# Fitting a nanobody to a Knr4/Smi1-like domain

The surface covered by this nanobody was largely helical, with an acidic patch, a flank of mixed charged and hydrophobic side chains, and a neighbouring stretch of strand and loop. It belonged to a Knr4/Smi1-like domain-containing protein from a Bacteroidota bacterium. All structures and outcomes here were computed, so treat them as plausible but untested predictions.

Target sequence: MPEVDTPTLPPEYYRWLETARRFPMLNVWREGVLCSVKLSYLLEPQRGERDLFAHLERVRRFFPEGYLPLAYDVFGNLLLWDMREGAVYLHWQGTPPSRRIKVAPSLEDLCEKLYYRPIH

Starting nanobody: DVQLVESGGGVVQPGGSLRLSCVASGYTFSEYVHGWYRQAPGKEREKVAHILLGGMTLYADSAKGRFTISRDESKNTVYLQMNSLRPEDTAAYYCRAYDPEEDVTYWGQGTLVTVSS

Folding the sequences together gives this model.
């Protein structure tokens, strides 16, 4: 099995990661309500607890080929990138994988939706 | 009231340059994502360039290497420097301000750019 410590992910992935480290808040519409999601656990292409490729094995059991896990929050809600079509989805924990919702048409558009809100 | 006022459009020959300006008011400038979009007759409005909250700039493929987005927070102004203009750049150009926290977009009224010999 190849060791994944220098992945060949596209440049837009690394721009996403740089942006999300600074701006981890994402607001998503859920059944008419604007919900805040804090992307507390960024999945990175390196070995460790937040190893992107270790999580990819679990994602492949439930989601279509070509989906890449990006991040999740403390509730287990999962942000996914469809690398084939470019869109980004959020999967609410406890719902069927087919009911994932589109949050952006691309990683670059996703980056526009990220913001920072300090906890008061 | 959020207001975006574009200026700097005009008629220019191929290979020429224009600098678009968008003066913003009615919101905290640093809290919004800014961008330039364009729409040619009969076509959908398309992204040209964006500047994110942290200052990272993103460009459509058609704009890379020729256009530069920038901002001046002291003047609440977003700029688009357009160099090496081509006839296919002819369009109405629109300033966009986006509030990611509220998921709200505001548009200017547009400024017309015509590239022709």
């Amino acid at each position: 099995m190849p060791e994944v410590d220098t992945p060949t992910l596209p440049p837009e992935y690394y721009r996403w990661l740089e942006t999300a480290r600074r701006f981890p808040m994402l607001n998503v519409w859920r059944e008419g309500v604007l919900c805040s999601v804090k992307l507390s656990y960024l999945l990175e292409p390196q070995r460790g607890e937040r190893d992107l490729f270790a999580h990819l094995e679990r994602v492949r059991r439930f989601f279509p080929e070509g989906y890449l896990p990006l991040a999740y929050d403390v509730f287990g809600n999962l942000l996914l990138w469809d690398m084939r079509e470019g869109a980004v989805y959020l999967h609410w924990q406890g719902t069927p994988p087919s009911r994932r919702i589109k949050v952006a048409p691309s990683l670059e558009d996703l980056c526009e939706k990220l913001y920072y809100r300090p906890i008061h | 009231d959020v207001q975006l006022v574009e200026s700097g459009g005009g008629v220019v020959q191929p290979g020429g340059s224009l600098r678009l300006s968008c003066v913003a008011s009615g919101y905290t400038f640093s809290e919004y994502v800014h961008g330039w979009y364009r729409q040619a007759p009969g076509k959908e409005r398309e992204k040209v360039a964006h500047i994110l909250l942290g200052g990272m700039t993103l460009y459509a493929d058609s704009a890379k290497g020729r256009f530069t987005i920038s901002r001046d927070e002291s003047k609440n102004t977003v700029y688009l420097q357009m160099n090496s203009l081509r006839p296919e750049d002819t369009a109405a150009y629109y300033c966009r301000a986006y509030d990611p926290e509220e998921d709200v977009t505001y548009w200017g009224q547009g400024t017309l750019v015509t590239v022709s010999s």

Numbering is sequential along each chain, with no antibody scheme. At the start, binder Val33, Lys47, His50, Leu52, Arg96 and Tyr98 surrounded target Glu112, while CDR3 extended to target Asn27, Trp29, Lys113, Tyr115 and Arg117. Each trial mutated the baseline, meaning the best nanobody so far.

## CDR2 and the helices

In trial 1, the predicted effect of Glu31 to Asp, Met56 to Phe and Thr105 to Val on binding, judged against the baseline, was a reduction. Met56 had rested against target Arg15 and Glu18, but the stiffer Phe kept only Arg15. Binder positions 31 and 105 made no lasting contact before or after. Salt bridges from binder Lys47 to target Glu112 and binder Asp103 to target Lys113 also disappeared.

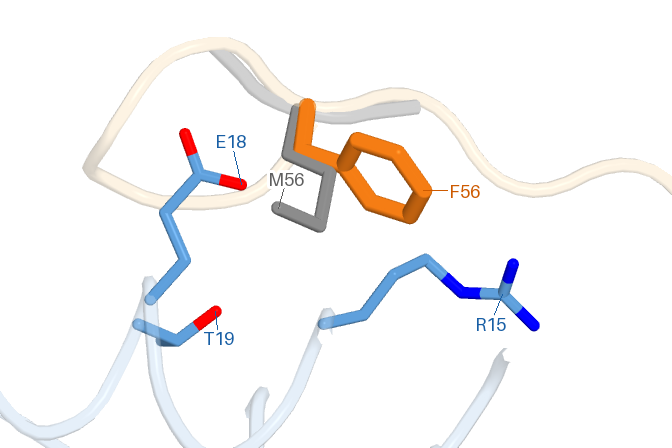
Met56 to Phe near target Arg15, Glu18 and Thr19, with the old side chain gray, the new one orange and target residues blue. These views use one predicted model apiece and draw its polar contacts as dashes; the description keeps to bonds found in a majority of the models.

Trial 2, His50 to Asp, Leu52 to Glu and Leu58 to Asn, was flagged as probably far looser than the baseline. These CDR2 residues had covered target Glu108, Cys111 and Glu112. The variant could not be placed reliably, though repulsion between the added carboxylates and that acidic patch was a reasonable suspect.

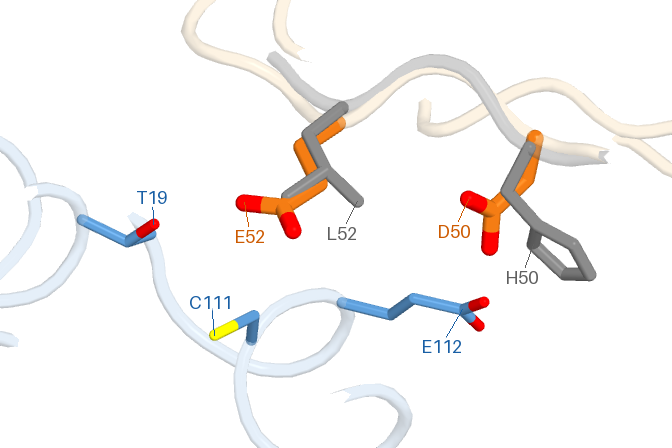
Leu52 to Glu and His50 to Asp, overlaid on the earlier pose, near target Thr19, Cys111 and Glu112.

Trial 3 combined His50 to Phe, Leu58 to Phe and Glu101 to Tyr, and its modelled affinity was higher than the baseline's. Phe50 gave up a hydrogen bond to target Glu112 but lay against both Glu108 and Glu112. Phe58 extended its reach from target Glu108 to include Arg15 and Cys111. In CDR3, Tyr101 exchanged a salt bridge with target Arg117 for packing, keeping the contact with target Tyr115 and the backbone hydrogen bond to Asn27. Broader aromatic coverage may have helped, although no mutation was isolated. This became the baseline.

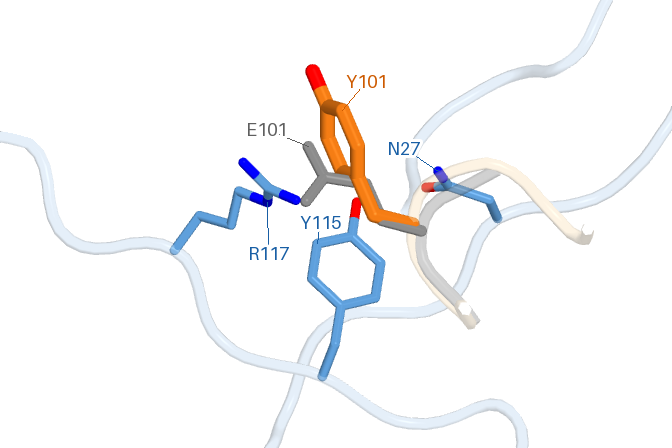
Glu101 to Tyr beside target Asn27, Tyr115 and Arg117.

In trial 4, the computed effect of Phe50 to His, Leu52 to Phe and Phe58 to Ile on binding was strongly negative. No dependable complex emerged. The mutations removed both newly gained CDR2 rings and may have crowded the spot where Leu52 met target Cys111 and Glu112.

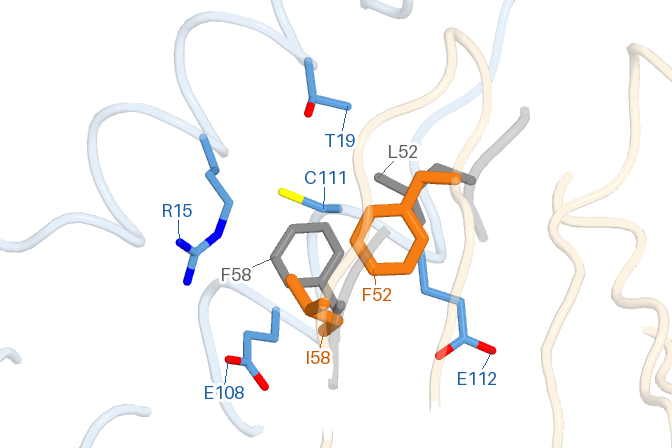
Leu52 to Phe and Phe58 to Ile among target Arg15, Glu108, Cys111 and Glu112.

## CDR3, the strands and the rim

The prediction for trial 5, Asp103 to Tyr, was that binding went sharply down. This CDR3 aspartate had hydrogen-bonded to target Trp29, and the variant had no convincing placement. As a lone mutation, it suggested that a small, charged acceptor suited the site much better than a bulky ring.

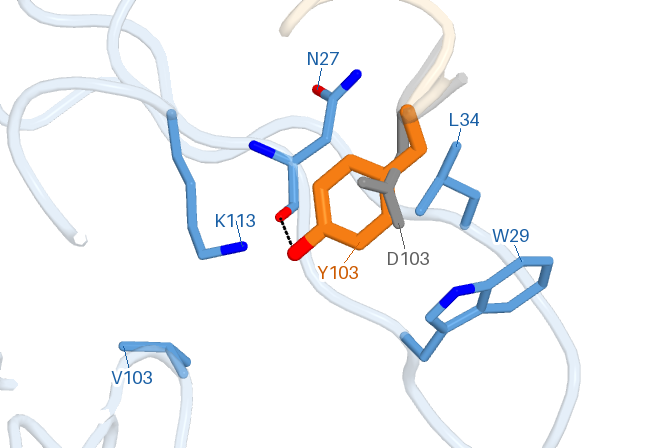
Asp103 to Tyr near target Asn27, Trp29, Leu34 and Lys113.

With Met56 to Ile, Tyr101 to Phe and Asp103 to Trp in trial 6, the modelled grip was much looser than before. Ile56 exchanged target Arg15 for Thr19, while Phe101 preserved the tyrosine's contacts. Trp103 spread over target Asn27, Val28, Trp29 and Leu34, but the hydrogen bond to Trp29 vanished and binder Tyr98 left target Lys113. The extra packing apparently could not make up for those losses.

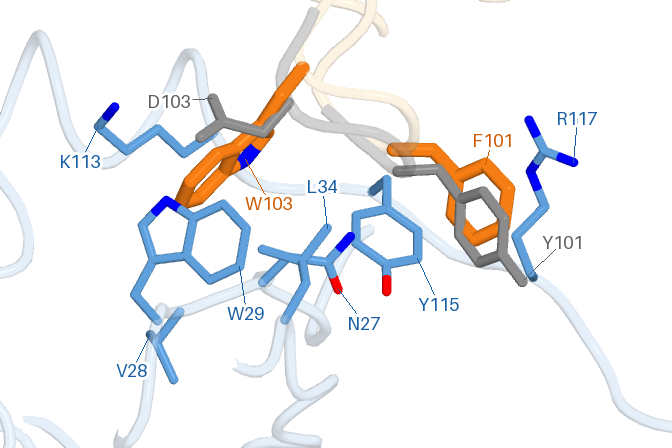
Tyr101 to Phe and Asp103 to Trp with target Asn27, Trp29, Leu34, Lys113 and Tyr115.

In trial 7, the expected effect of Glu31 to Thr, Phe58 to Trp and Asp99 to Gln was a reduction in binding. In this baseline, CDR1's Glu31 formed a salt bridge with target Arg117, which Thr could not supply. Trp58, despite its size, lost target Arg15 and Cys111. Binder Gln99 reached target Ile119, and binder Tyr101 moved from target Arg117 to Pro118 and Ile119, seemingly without compensating.

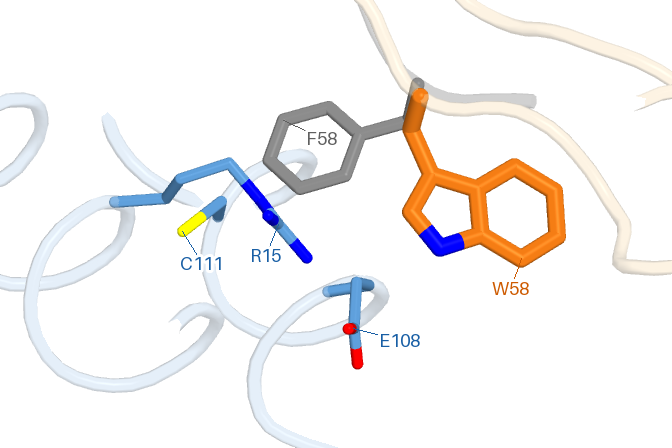
Phe58 to Trp beside target Arg15, Glu108 and Cys111.

Trial 8, Gly54 to Phe, Tyr98 to Met and Tyr101 to Asp, was predicted to bind far more loosely than the baseline. Gly54 had made a backbone hydrogen bond to target Arg22, and the two tyrosines had covered target Glu112, Lys113, Tyr115 and Arg117. With the variant's position uncertain, lost aromatic packing and added bulk in CDR2 both remained possible causes.

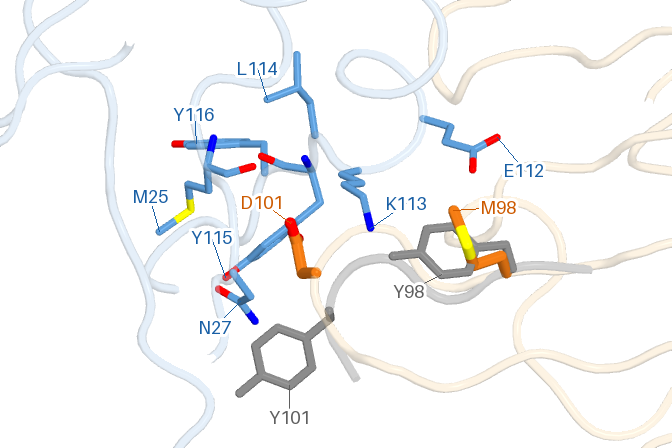
Tyr101 to Asp and Tyr98 to Met, overlaid on the earlier pose, near target Asn27, Glu112, Lys113 and Tyr115.

For trial 9, Leu53 to Asp, Glu102 to Asp and Asp103 to Gly, computed affinity was lower than the baseline's. Leu53 had offered a hydrophobic partner to target Phe23 and Tyr115, whereas Asp kept only Phe23. Asp102 lost a faint contact with target Leu34, and Gly103 lost the bond to target Trp29. New contacts formed elsewhere, but binder Phe50 left target Glu108, and binder Leu52 traded target Cys111 and Glu112 for Phe23, suggesting that CDR2 had shifted.

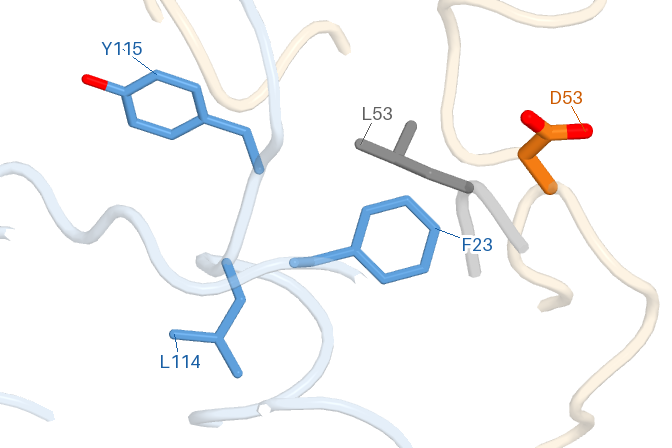
Leu53 to Asp near target Phe23, Leu114 and Tyr115.

In trial 10, the predicted effect of Glu31 to Asp, Glu102 to Trp and Val104 to Arg on binding was positive. The contacts did not explain it. Asp31 lost the salt bridge and only grazed target Arg117, Trp102 brushed target Leu34 just as Glu had, and position 104 still had no stable partner. All three mutations were carried into the new baseline.

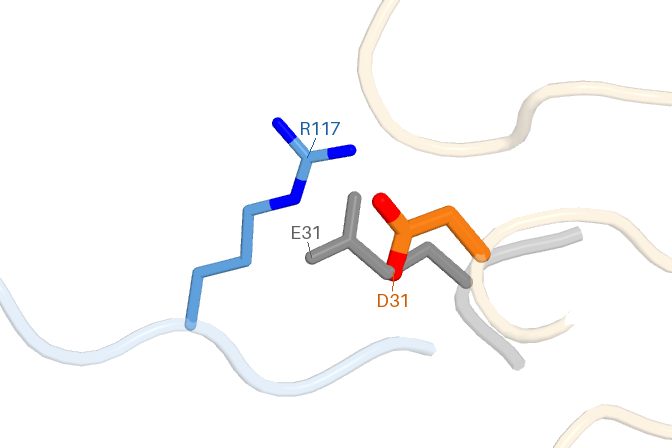
Glu31 to Asp beside target Arg117.

## The acidic patch and its flank

The call for trial 11, Phe50 to Tyr, was that modelled binding went down. Tyr50 made a hydrogen bond to the backbone of target Glu108 but lost the ring's packing against Glu108 and Glu112. Burying a hydroxyl means stripping water from it, and the new bond perhaps repaid neither that cost nor the lost fit.

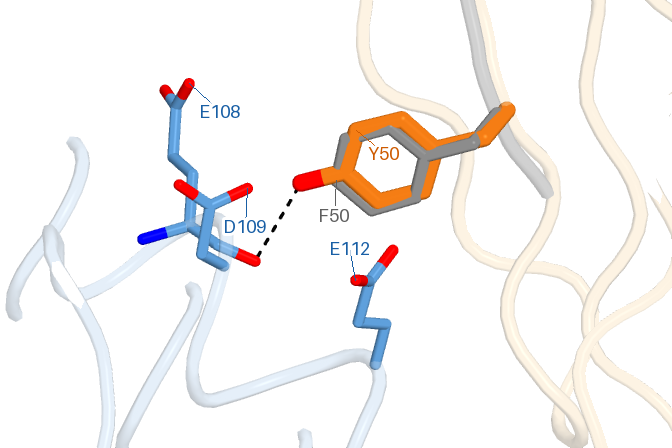
Phe50 to Tyr facing target Glu108, Asp109 and Glu112.

With Val33 to Asn, Gly54 to Met and Arg96 to Asn in trial 12, the expected grip was far looser than before. Val33 had touched target Glu112, Arg96 had paired with its charge, and Gly54 had bonded to target Arg22. No trustworthy arrangement was found, but disturbing two partners of Glu112 plausibly contributed.

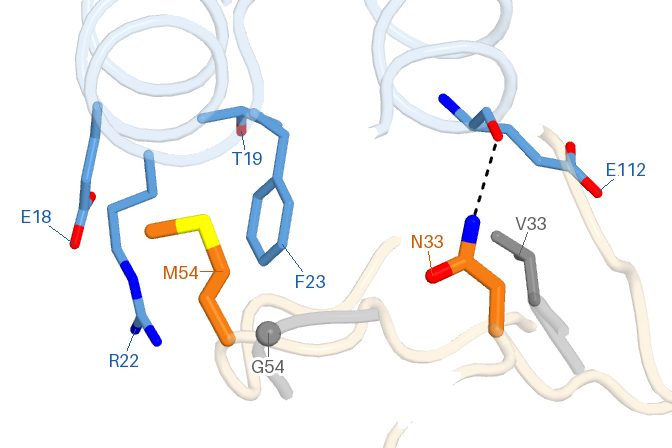
Gly54 to Met and Val33 to Asn near target Glu18, Arg22, Phe23 and Glu112.

In trial 13, the computed effect of Phe50 to His, Phe58 to Leu and Trp102 to Glu was a large reduction in binding. All three restored starting residues. His50 regained its hydrogen bond to target Glu112 but left Glu108, Leu58 lost target Arg15 and Cys111, and Glu102 still only skimmed target Leu34. This fitted the idea that broad CDR2 coverage mattered, without excluding a role for position 102.

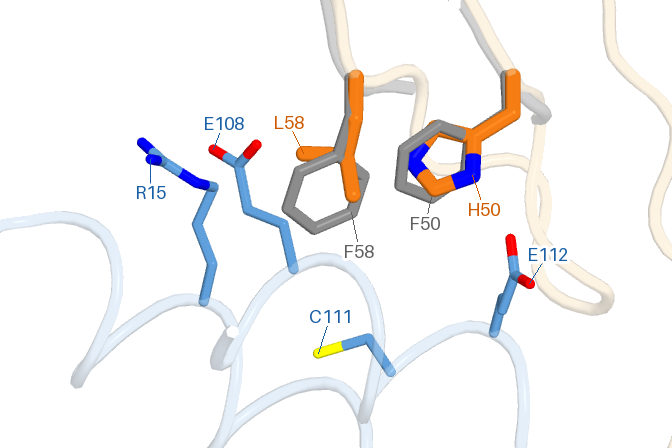
Phe58 to Leu and Phe50 to His among target Arg15, Glu108, Cys111 and Glu112.

Trial 14, Phe50 to Arg, was flagged in the predictions as tighter than the baseline. Where Phe had simply packed, Arg50 formed salt bridges with target Glu108, Asp109 and Glu112. A long, positively charged side chain likely complemented the whole cluster, even though binder Lys47 lost its own bridge to Glu112. Arg50 joined the baseline.

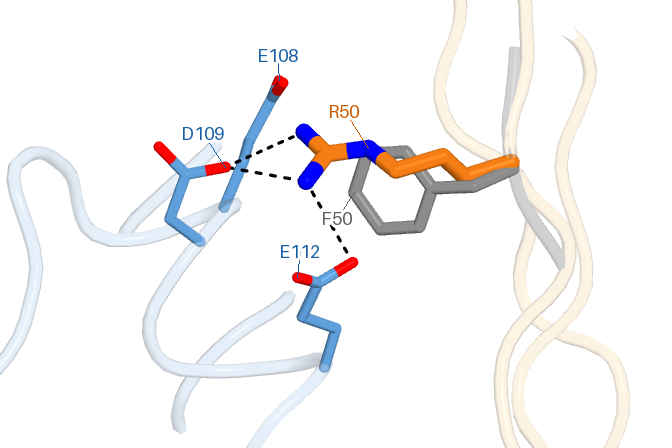
Phe50 to Arg facing target Glu108, Asp109 and Glu112.

For trial 15, Leu52 to Glu, Leu53 to Tyr and Met56 to Arg, modelled affinity was much lower than the baseline's. The original hydrophobic side chains had covered target Cys111, Glu112, Phe23, Tyr115, Arg15 and Glu18. The variant's placement was unreliable, but Glu52 may have repelled target Glu112, and Arg56 target Arg15.

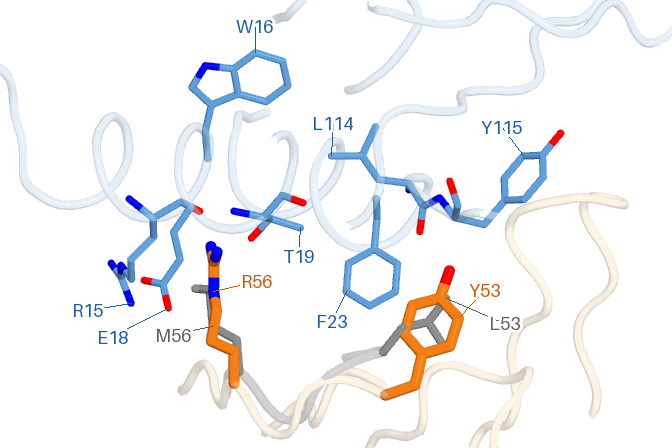
Leu53 to Tyr and Met56 to Arg, overlaid on the earlier pose, near target Arg15, Glu18, Phe23 and Tyr115.

In trial 16, the predicted effect of Gly54 to Glu on binding was negative. In this baseline Gly54 only brushed target Arg22 and Phe23, while Glu settled against both without forming a salt bridge. Added contact did not explain the decline; possibly the loop needed glycine's backbone freedom.

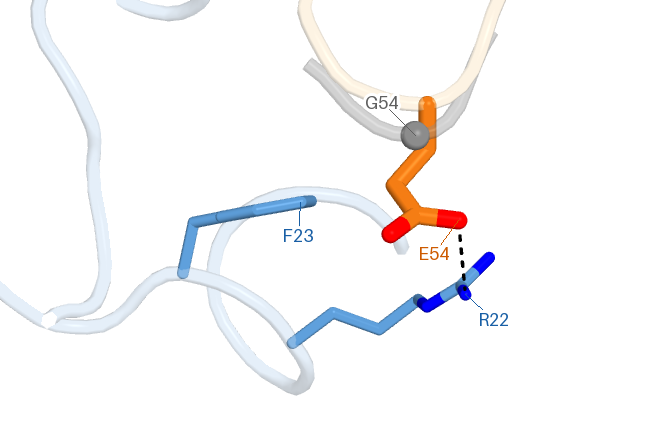
Gly54 to Glu beside target Arg22 and Phe23.

## The whole interface

The best design came from trial 14 and was predicted to bind far better than the start, with a confidently modelled interface. It carried Glu31 to Asp, His50 to Arg, Leu58 to Phe, Glu101 to Tyr, Glu102 to Trp and Val104 to Arg.

Final nanobody: DVQLVESGGGVVQPGGSLRLSCVASGYTFSDYVHGWYRQAPGKEREKVARILLGGMTFYADSAKGRFTISRDESKNTVYLQMNSLRPEDTAAYYCRAYDPYWDRTYWGQGTLVTVSS

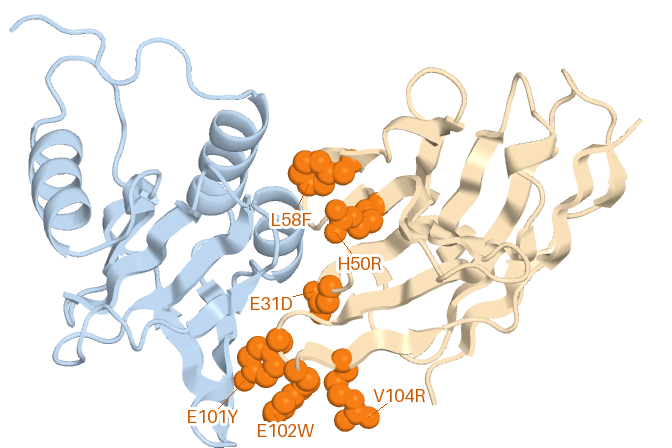
The whole final complex, with the target pale blue, the binder pale orange and side chains that differ from the start as orange spheres.

The predictions favored positive charge facing target Glu108, Asp109 and Glu112, supplied by binder Arg50 alongside Lys47 and Arg96. Around that centre, they favored hydrophobic packing from binder Val33, Leu52, Leu53, Met56 and Phe58, with Tyr98, Pro100 and Tyr101 continuing along the target toward Arg117. Most of these packing residues were changed only in groups, and Lys47 and Pro100 were never varied. Single mutations gave firmer support to arginine at binder position 50, glycine at 54 and aspartate at 103, which ended up bonded to target Trp29 and Lys113.

The predictions disfavored new acidic residues in CDR2, tyrosine at binder position 50, bulky rings at 103 and removal of the partners of target Glu112. They also gave no automatic reward to a larger side chain or an extra hydrogen bond.